Substitutions in a nanobody designed against a Sulfurimonas CI repressor domain protein

The target is the bacteriophage CI repressor N-terminal domain-containing protein from Sulfurimonas.

Target sequence: MKDFHGVIQTLKRHIAKDRKVLDKEVADLLGISQSKFATIKKRNSTPYESILIFCKKEKLCCCELFFD

Starting nanobody, numbered sequentially along the chain: QVQLVETGGGLVQAGGSLRLSCAASGRTSSIYNMAWFRQAPGTEREFVALIRYRLVPRYADSVKGRFVISRDNDKNMAYLQMNSLKSEDTAIYYCGASREILAGDPPGEGDLDYWGQGTQVTVSS

Modelled complex:
């Protein structure tokens, strides 16, 4: 399984093709404040519930996000 | 730096269809979001549809199931297929674009960085 850093990189590839995606943009899409996002990223604490809600909203397969 | 040009507006019978196009030119490599808004006389500009890079398109409730937004990233084009048109759909339709991702649902007019001049759609009964 990916750690949260790997999950963030996979999400960023879904957000944009050709530019660097900011952590702020990922946080906004997940409904997480920038400060909370920075904390959970530093602690490698994957916010599974927020990501699952996002996957449901965007009709994304969660398998790609969580697994290699 | 980015110019947006809408085409495809016109007069159409109720129940009919139109396809709007929005062509982006200039520094288009930084555009991630394209959206359609519309404005009828005496109203404020209202959200119609949004398409982001690889995320699910979003629609106003009033157009869901009738309108389809799509995008050609290679040509910097966005399209709005409008089906089952009603007299209430009569408006000036504006294409908008943003450099940053729009997370709001629905996005507001102030969230867009660039706007086209608009194209008139008139639905006769």
């Amino acid at each position: 399984m990916k750690d949260f850093h790997g999950v963030i990189q996979t999400l960023k590839r879904h957000i944009a093709k050709d530019r660097k995606v900011l952590d702020k943009e990922v946080a906004d899409l997940l409904g997480i404040s920038q400060s909370k996002f920075a904390t959970i990223k530093k602690r490698n604490s994957t916010p599974y519930e927020s990501i699952l809600i996002f996957c449901k909203k965007e009709k994304l397969c969660c398998c790609e996000l969580f697994f290699d | 730096q980015v110019q947006l040009v809408e085409t495809g507006g016109g007069l159409v019978q109720a129940g009919g269809s139109l396809r709007l196009s929005c062509a982006a030119s200039g520094r288009t490599s930084s555009i991630y979001n394209m959206a359609w808004f519309r404005q009828a006389p005496g109203t404020e500009r209202e959200f119609v549809a949004l398409i982001r890079y690889r995320l699910v398109p979003r629609y106003a409730d009033s157009v869901k199931g009738r309108f389809v937004i799509s995008r050609d990233n290679d040509k910097n084009m966005a399209y709005l297929q409008m089906n089952s048109l009603k007299s209430e759909d009569t408006a000036i339709y504006y294409c908008g674009a943003s450099r940053e991702i729009l997370a709001g649902d629905p996005p507001g007019e102030g969230d867009l960085d660039y706007w086209g001049q608009g194209t008139q759609v008139t639905v006769s009964s």

All structures and outcomes below are computational predictions, and none has been tested experimentally.

The first mutant is R52→K/L55→N, in the nanobody's CDR2. R52 forms a salt bridge with target E58, and L55 rests against the same residue. The predicted effect is strongly negative, and the starting design is kept. The mutant has no reliable placement on the target. Lysine preserves the charge but may not reproduce arginine's geometry, while asparagine removes a hydrophobic surface.

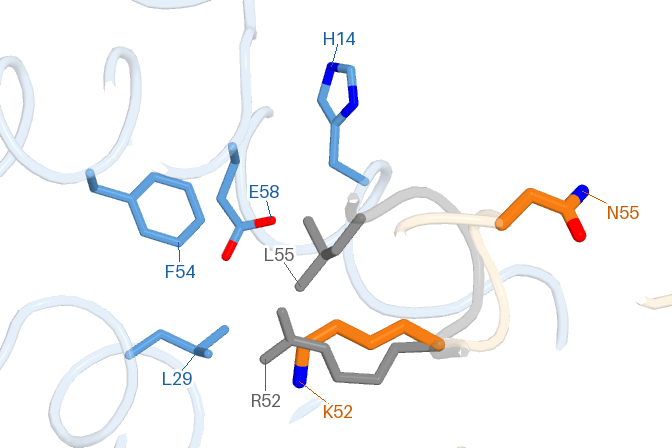
R52→K/L55→N overlaid on the earlier pose near target H14, L29, F54 and E58, with old side chains gray, new ones orange and target residues blue. Each close-up shows one of several predicted models, with close polar atoms joined by dashes; only those that persist from model to model count as bonds in the text.

In R58→E/A103→L, the nanobody's R58 (CDR2) starts out paired with target E58, and A103 (CDR3) lies against target D28 and L29. The pair is predicted to diminish binding sharply and is dropped. No dependable complex emerges. Charge reversal would set one carboxylate against another, and leucine may be too large for alanine's place.

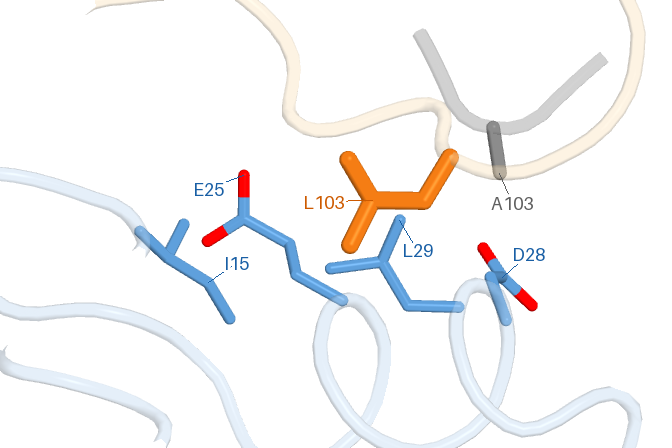
A103→L overlaid on the earlier pose near target I15, E25, D28 and L29.

S29→G/Y32→A alters CDR1, where S29 has no consistent contact and Y32 touches target A16. This mutant is predicted to be highly beneficial and becomes the best design so far. G29 grazes target R19, A32 packs against it, and nanobody Y53 gains target H14, although I101 loses its packing on target E25. Smaller side chains may let CDR1 settle against the target's A16–R19 loop.

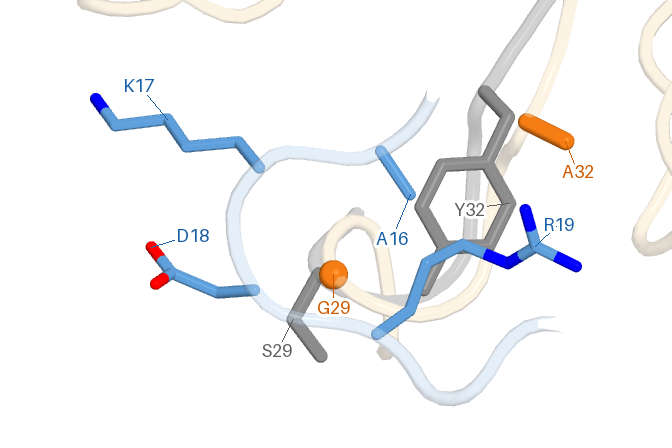
Y32→A/S29→G beside target A16, K17, D18 and R19.

E100→Y/A103→V is made in CDR3 of this new design. E100 forms a salt bridge with target K24 and touches target E25, while A103 meets target D28 and L29. The predicted effect is strongly negative, so neither substitution is kept. The binding mode becomes uncertain, which could reflect the lost ion pair or crowding by the branched valine.

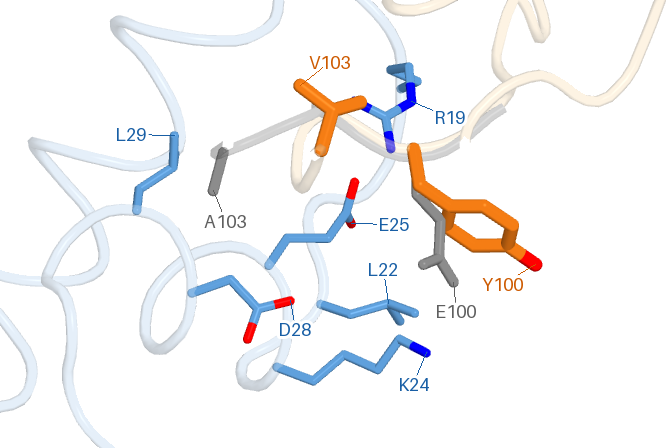
E100→Y/A103→V overlaid on the earlier pose near target K24, E25, D28 and L29.

A32→Y/Y53→G restores the original residue at position 32, where alanine touches target R19, and removes a CDR2 ring that spans target H14, I15, A16 and K17. It is predicted to be severely deleterious and is set aside. Its placement is unreliable. The starting design accommodates Y32, so losing the broad surface of Y53 is the likelier cause, though the reversal may contribute.

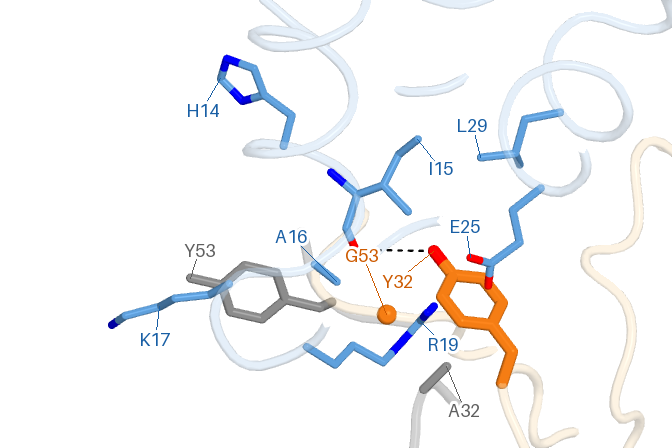
A32→Y/Y53→G near target H14, I15, A16, K17 and R19.

In L55→F/R99→S, L55 now lies against target I15 and E58, and the CDR3 residue R99 has a backbone hydrogen bond to target R19. The pair is predicted to boost binding and is carried forward. F55 keeps leucine's partners and adds target H14, L29, F54 and L60, while S99 retains the hydrogen bond. In CDR1, G29 gains backbone-to-backbone hydrogen bonds with target K17 and D18, and S30 a backbone bond to target R19, which A32 no longer touches. The ring plausibly fills a largely hydrophobic patch better, but removing a positive charge near target R19 may also help.

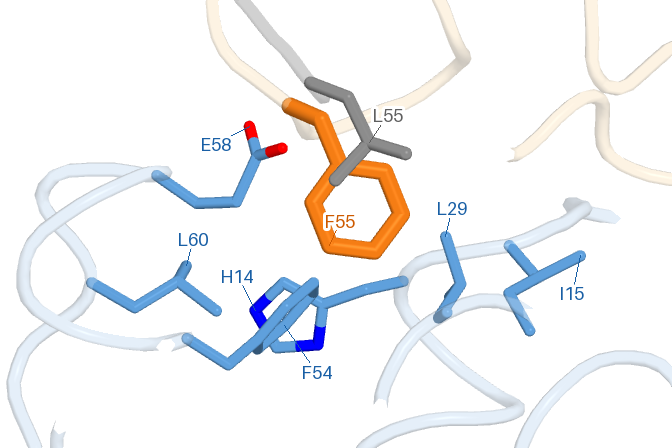
L55→F among target H14, I15, L29, F54, E58 and L60.

G29→Y/R52→L replaces the glycine bonded to target K17 and D18 and an arginine paired with target E58. A large loss of binding is predicted, and the best design so far stands. The mutant finds no convincing position. Leucine cannot form the salt bridge, and tyrosine may hinder the close approach of the two backbones.

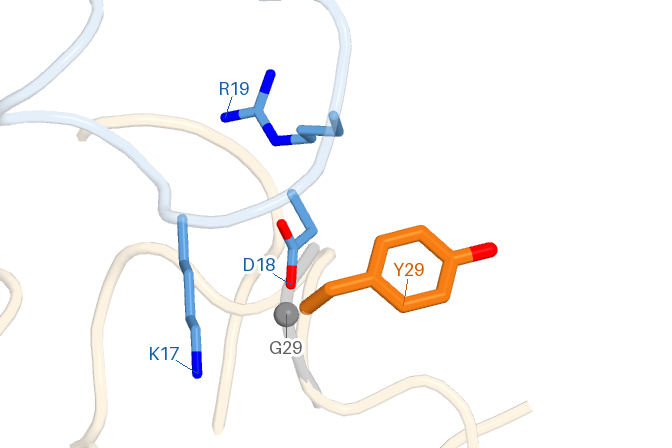
G29→Y overlaid on the earlier pose near target K17, D18 and R19.

E100→Y/G104→R returns to CDR3. E100 pairs with target K24 and touches target E25, but also sits near the like-charged target D28; G104 has no regular partner. The predicted effect is positive, and this mutant becomes the best design so far. Y100 lies across target K24, E25 and D28 and forms a hydrogen bond with D28. Added packing and relief of repulsion may outweigh the lost salt bridge. R104 makes no lasting contact, although its charge could suit this acidic region. The result also points to A103→V as the likelier problem in the earlier E100→Y mutant.

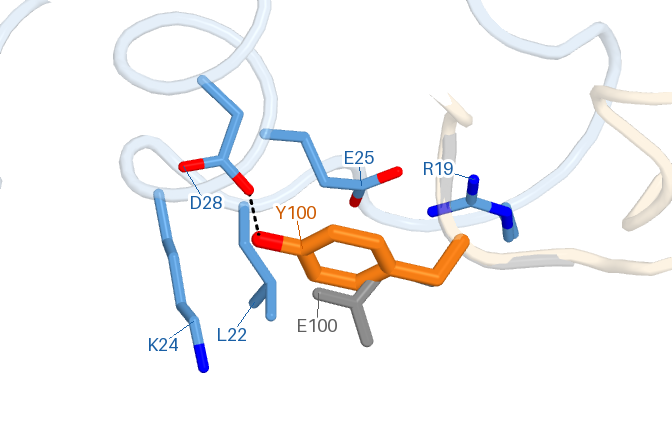
E100→Y beside target R19, L22, K24, E25 and D28.

R52→N/R58→W replaces both nanobody arginines that pair with target E58, of which R58 also lies near the positive target K57. The mutant is predicted to be strongly deleterious and is discarded. No well-defined complex forms in the model, probably because neither new side chain can balance the target's glutamate.

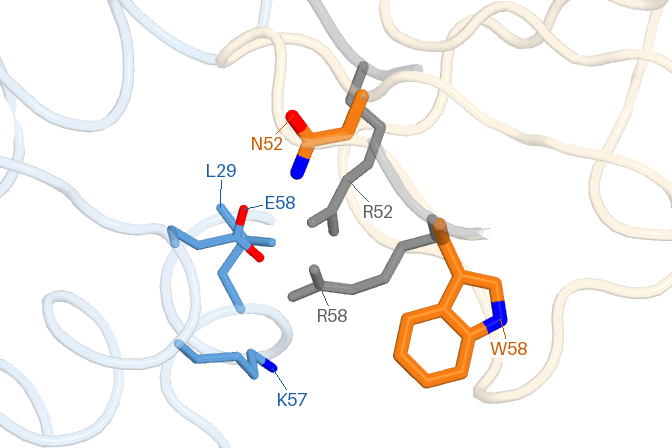
R58→W/R52→N overlaid on the earlier pose near target L29, K57 and E58.

In S30→G/R58→E, S30 packs against target R19 and shares a backbone hydrogen bond with it, while R58 sits by target K57 and E58. These substitutions are predicted to diminish binding greatly and are not retained. The placement is again uncertain. Any attraction to target K57 seems insufficient to offset repulsion from target E58, and glycine may also loosen CDR1.

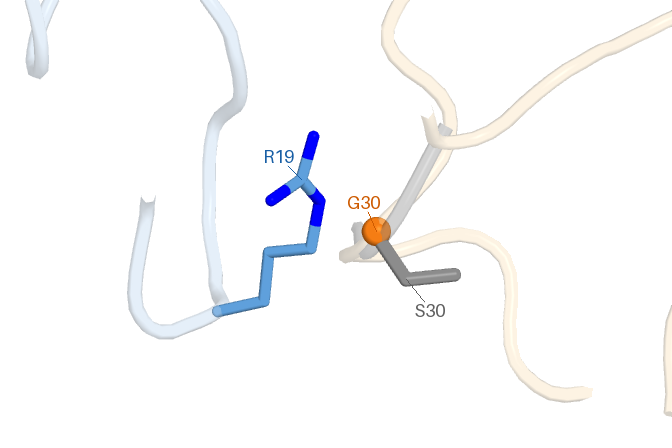
S30→G overlaid on the earlier pose beside target R19.

G29→K/Y53→L changes two residues facing the same stretch of the target: G29 bonds to K17 and D18, and Y53 covers H14 through K17. The predicted effect is strongly negative, leaving the best design so far unchanged. K29 has no stable contact, and L53 keeps target I15 and A16 but trades H14 and K17 for R19. Nanobody S30 and A32 lose their contacts, while R54 gains target I15 and I101 gains target R19. The interface appears to shift, and its new contacts seem not to compensate for those lost in CDR1.

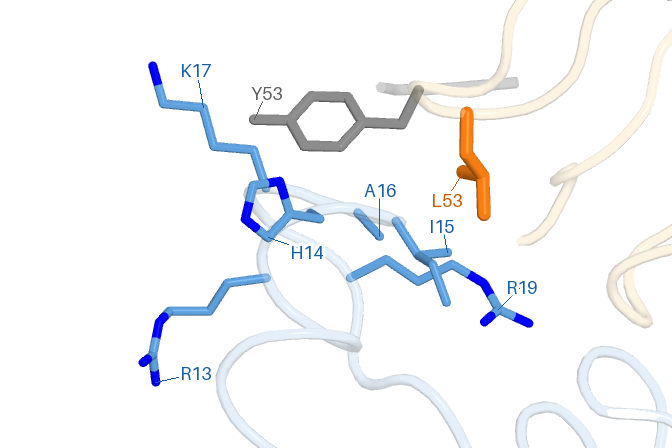
Y53→L near target H14, I15, A16, K17 and R19.

R58→M/I101→M introduces two methionines. R58 pairs with target E58, and I101 in CDR3 packs against target I15, E25 and L29, with a backbone hydrogen bond to E25. The combination is predicted to be highly deleterious and is dropped. It cannot be placed with confidence. Methionine has no charge to offer at position 58 and may fit less snugly than branched isoleucine at 101.

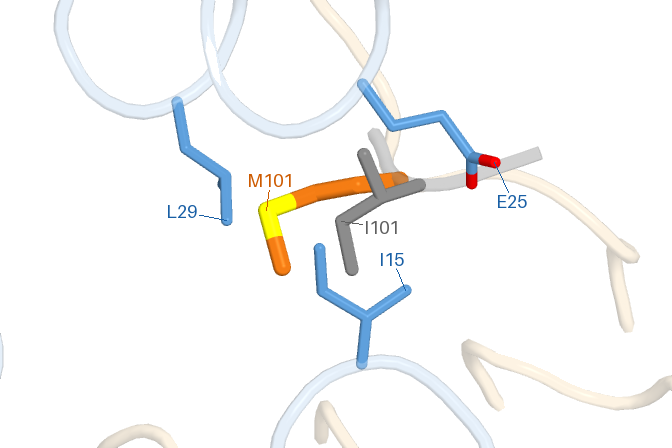
I101→M overlaid on the earlier pose near target I15, E25 and L29.

F55→M/S99→P replaces the ring on the target's hydrophobic patch and the serine with a backbone bond to target R19. It is predicted to diminish binding substantially and is not kept. M55 holds target I15, F54 and E58 but loses H14, L29 and L60. P99 retains its bond, whereas G29 and S30 lose theirs. New contacts from nanobody A32, D74 and I101 to target R19, K17 and V21, respectively, apparently fall short of compensating. Methionine probably covers too little of the patch, and proline may reshape CDR3.

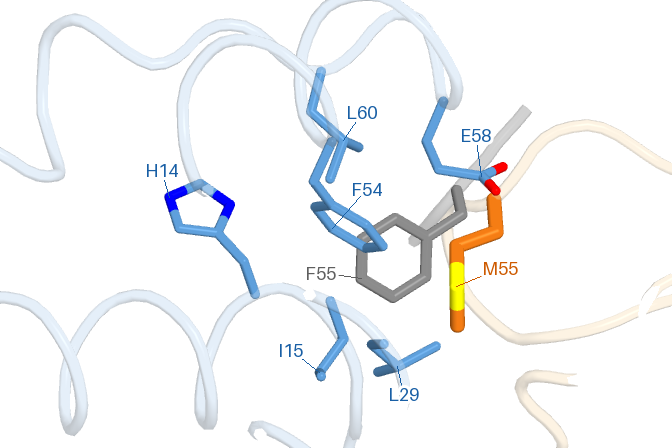
F55→M among target H14, I15, L29, F54, E58 and L60.

F55→W/S99→W varies the same positions, with F55 on the patch around target I15, L29 and F54 and S99 at target R19. The predicted effect is strongly negative, and both original residues stay. No reliable binding mode is found. Tryptophan may overfill the patch or be too bulky at position 99.

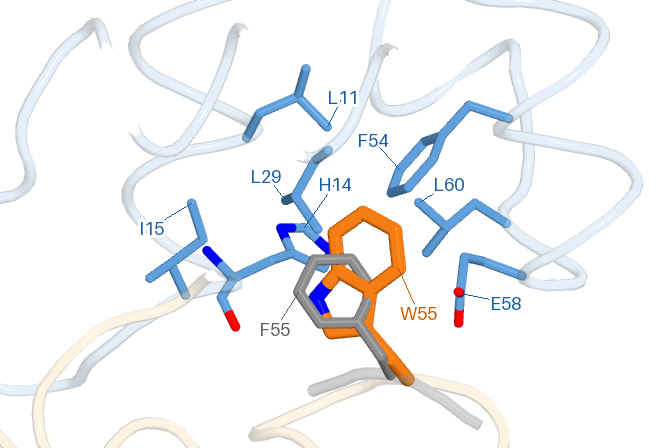
F55→W overlaid on the earlier pose near target H14, I15, L29, F54, E58 and L60.

In R52→Y/Y100→F, R52 pairs with target E58, and Y100 lies across target K24, E25 and D28. This mutant is predicted to be severely deleterious and is set aside. Its position on the target is unresolved. The substitutions remove a salt bridge and the hydroxyl available to bond with target D28, and either loss could matter.

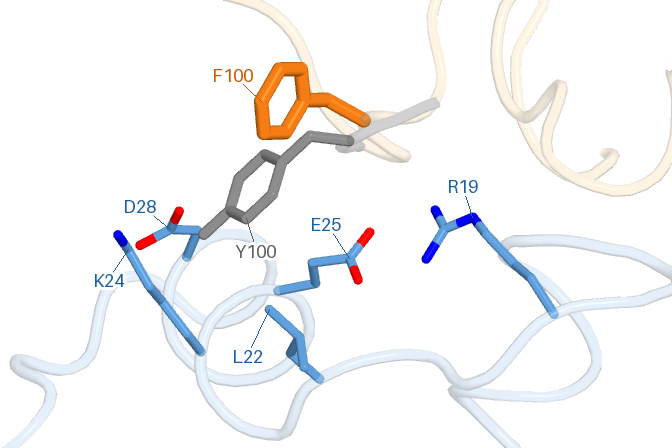
Y100→F overlaid on the earlier pose near target K24, E25 and D28.

A32→R/Y100→N replaces an alanine that now touches target I15 and the tyrosine on target K24, E25 and D28. The pair is predicted to diminish binding sharply and is not carried forward. No credible complex results. Arginine may be crowded or repelled near target K17 and R19, and asparagine lacks tyrosine's reach and flat surface.

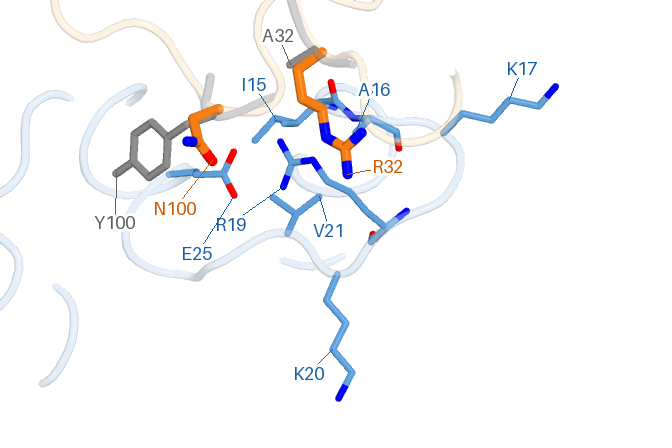
A32→R/Y100→N overlaid on the earlier pose near target I15, K17, R19 and E25.

The best design overall carries S29→G/Y32→A/L55→F/R99→S/E100→Y/G104→R. It is predicted to bind far better than the starting nanobody, with a confidently modelled interface.

Final sequence: QVQLVETGGGLVQAGGSLRLSCAASGRTGSIANMAWFRQAPGTEREFVALIRYRFVPRYADSVKGRFVISRDNDKNMAYLQMNSLKSEDTAIYYCGASSYILARDPPGEGDLDYWGQGTQVTVSS

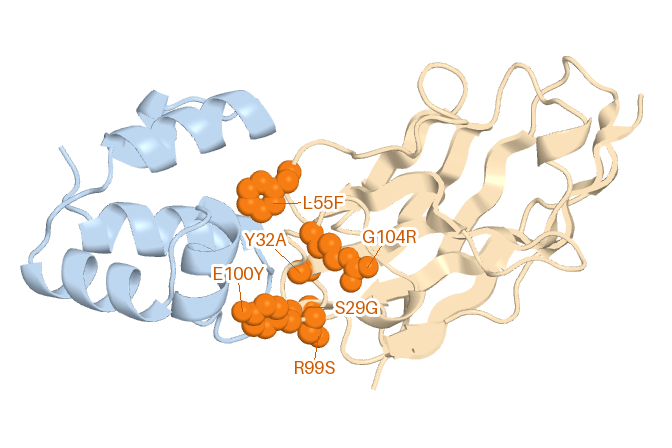
The final complex, with the target pale blue, the nanobody pale orange and side chains that differ from the start as orange spheres.

Because the substitutions come in pairs, the preferences at single positions are inferences. In CDR2, the predictions favor arginines at 52 and 58 to pair with target E58, tyrosine at 53 along target H14–K17, and phenylalanine at 55 on the patch around target I15, L29, F54 and L60. Nanobody R54 and V56, which are never varied, add backbone hydrogen bonds to target H14 and E58, respectively. In CDR1, small residues (G29, S30 and A32) appear to allow close backbone contact with the target's K17–R19 loop. In CDR3, the favored set is serine at 99 by target R19, tyrosine at 100 to pack and bond with target D28, isoleucine at 101 against target I15 and L29, and alanine at 103. The role of nanobody R104 remains unclear.

The predictions argue against replacing either of the nanobody's arginines at 52 and 58, even with lysine at 52, and against bulk at 29, 32 or 103. They also disfavor removing the ring at 53, using methionine or tryptophan at 55, and exchanging Y100 for phenylalanine or asparagine.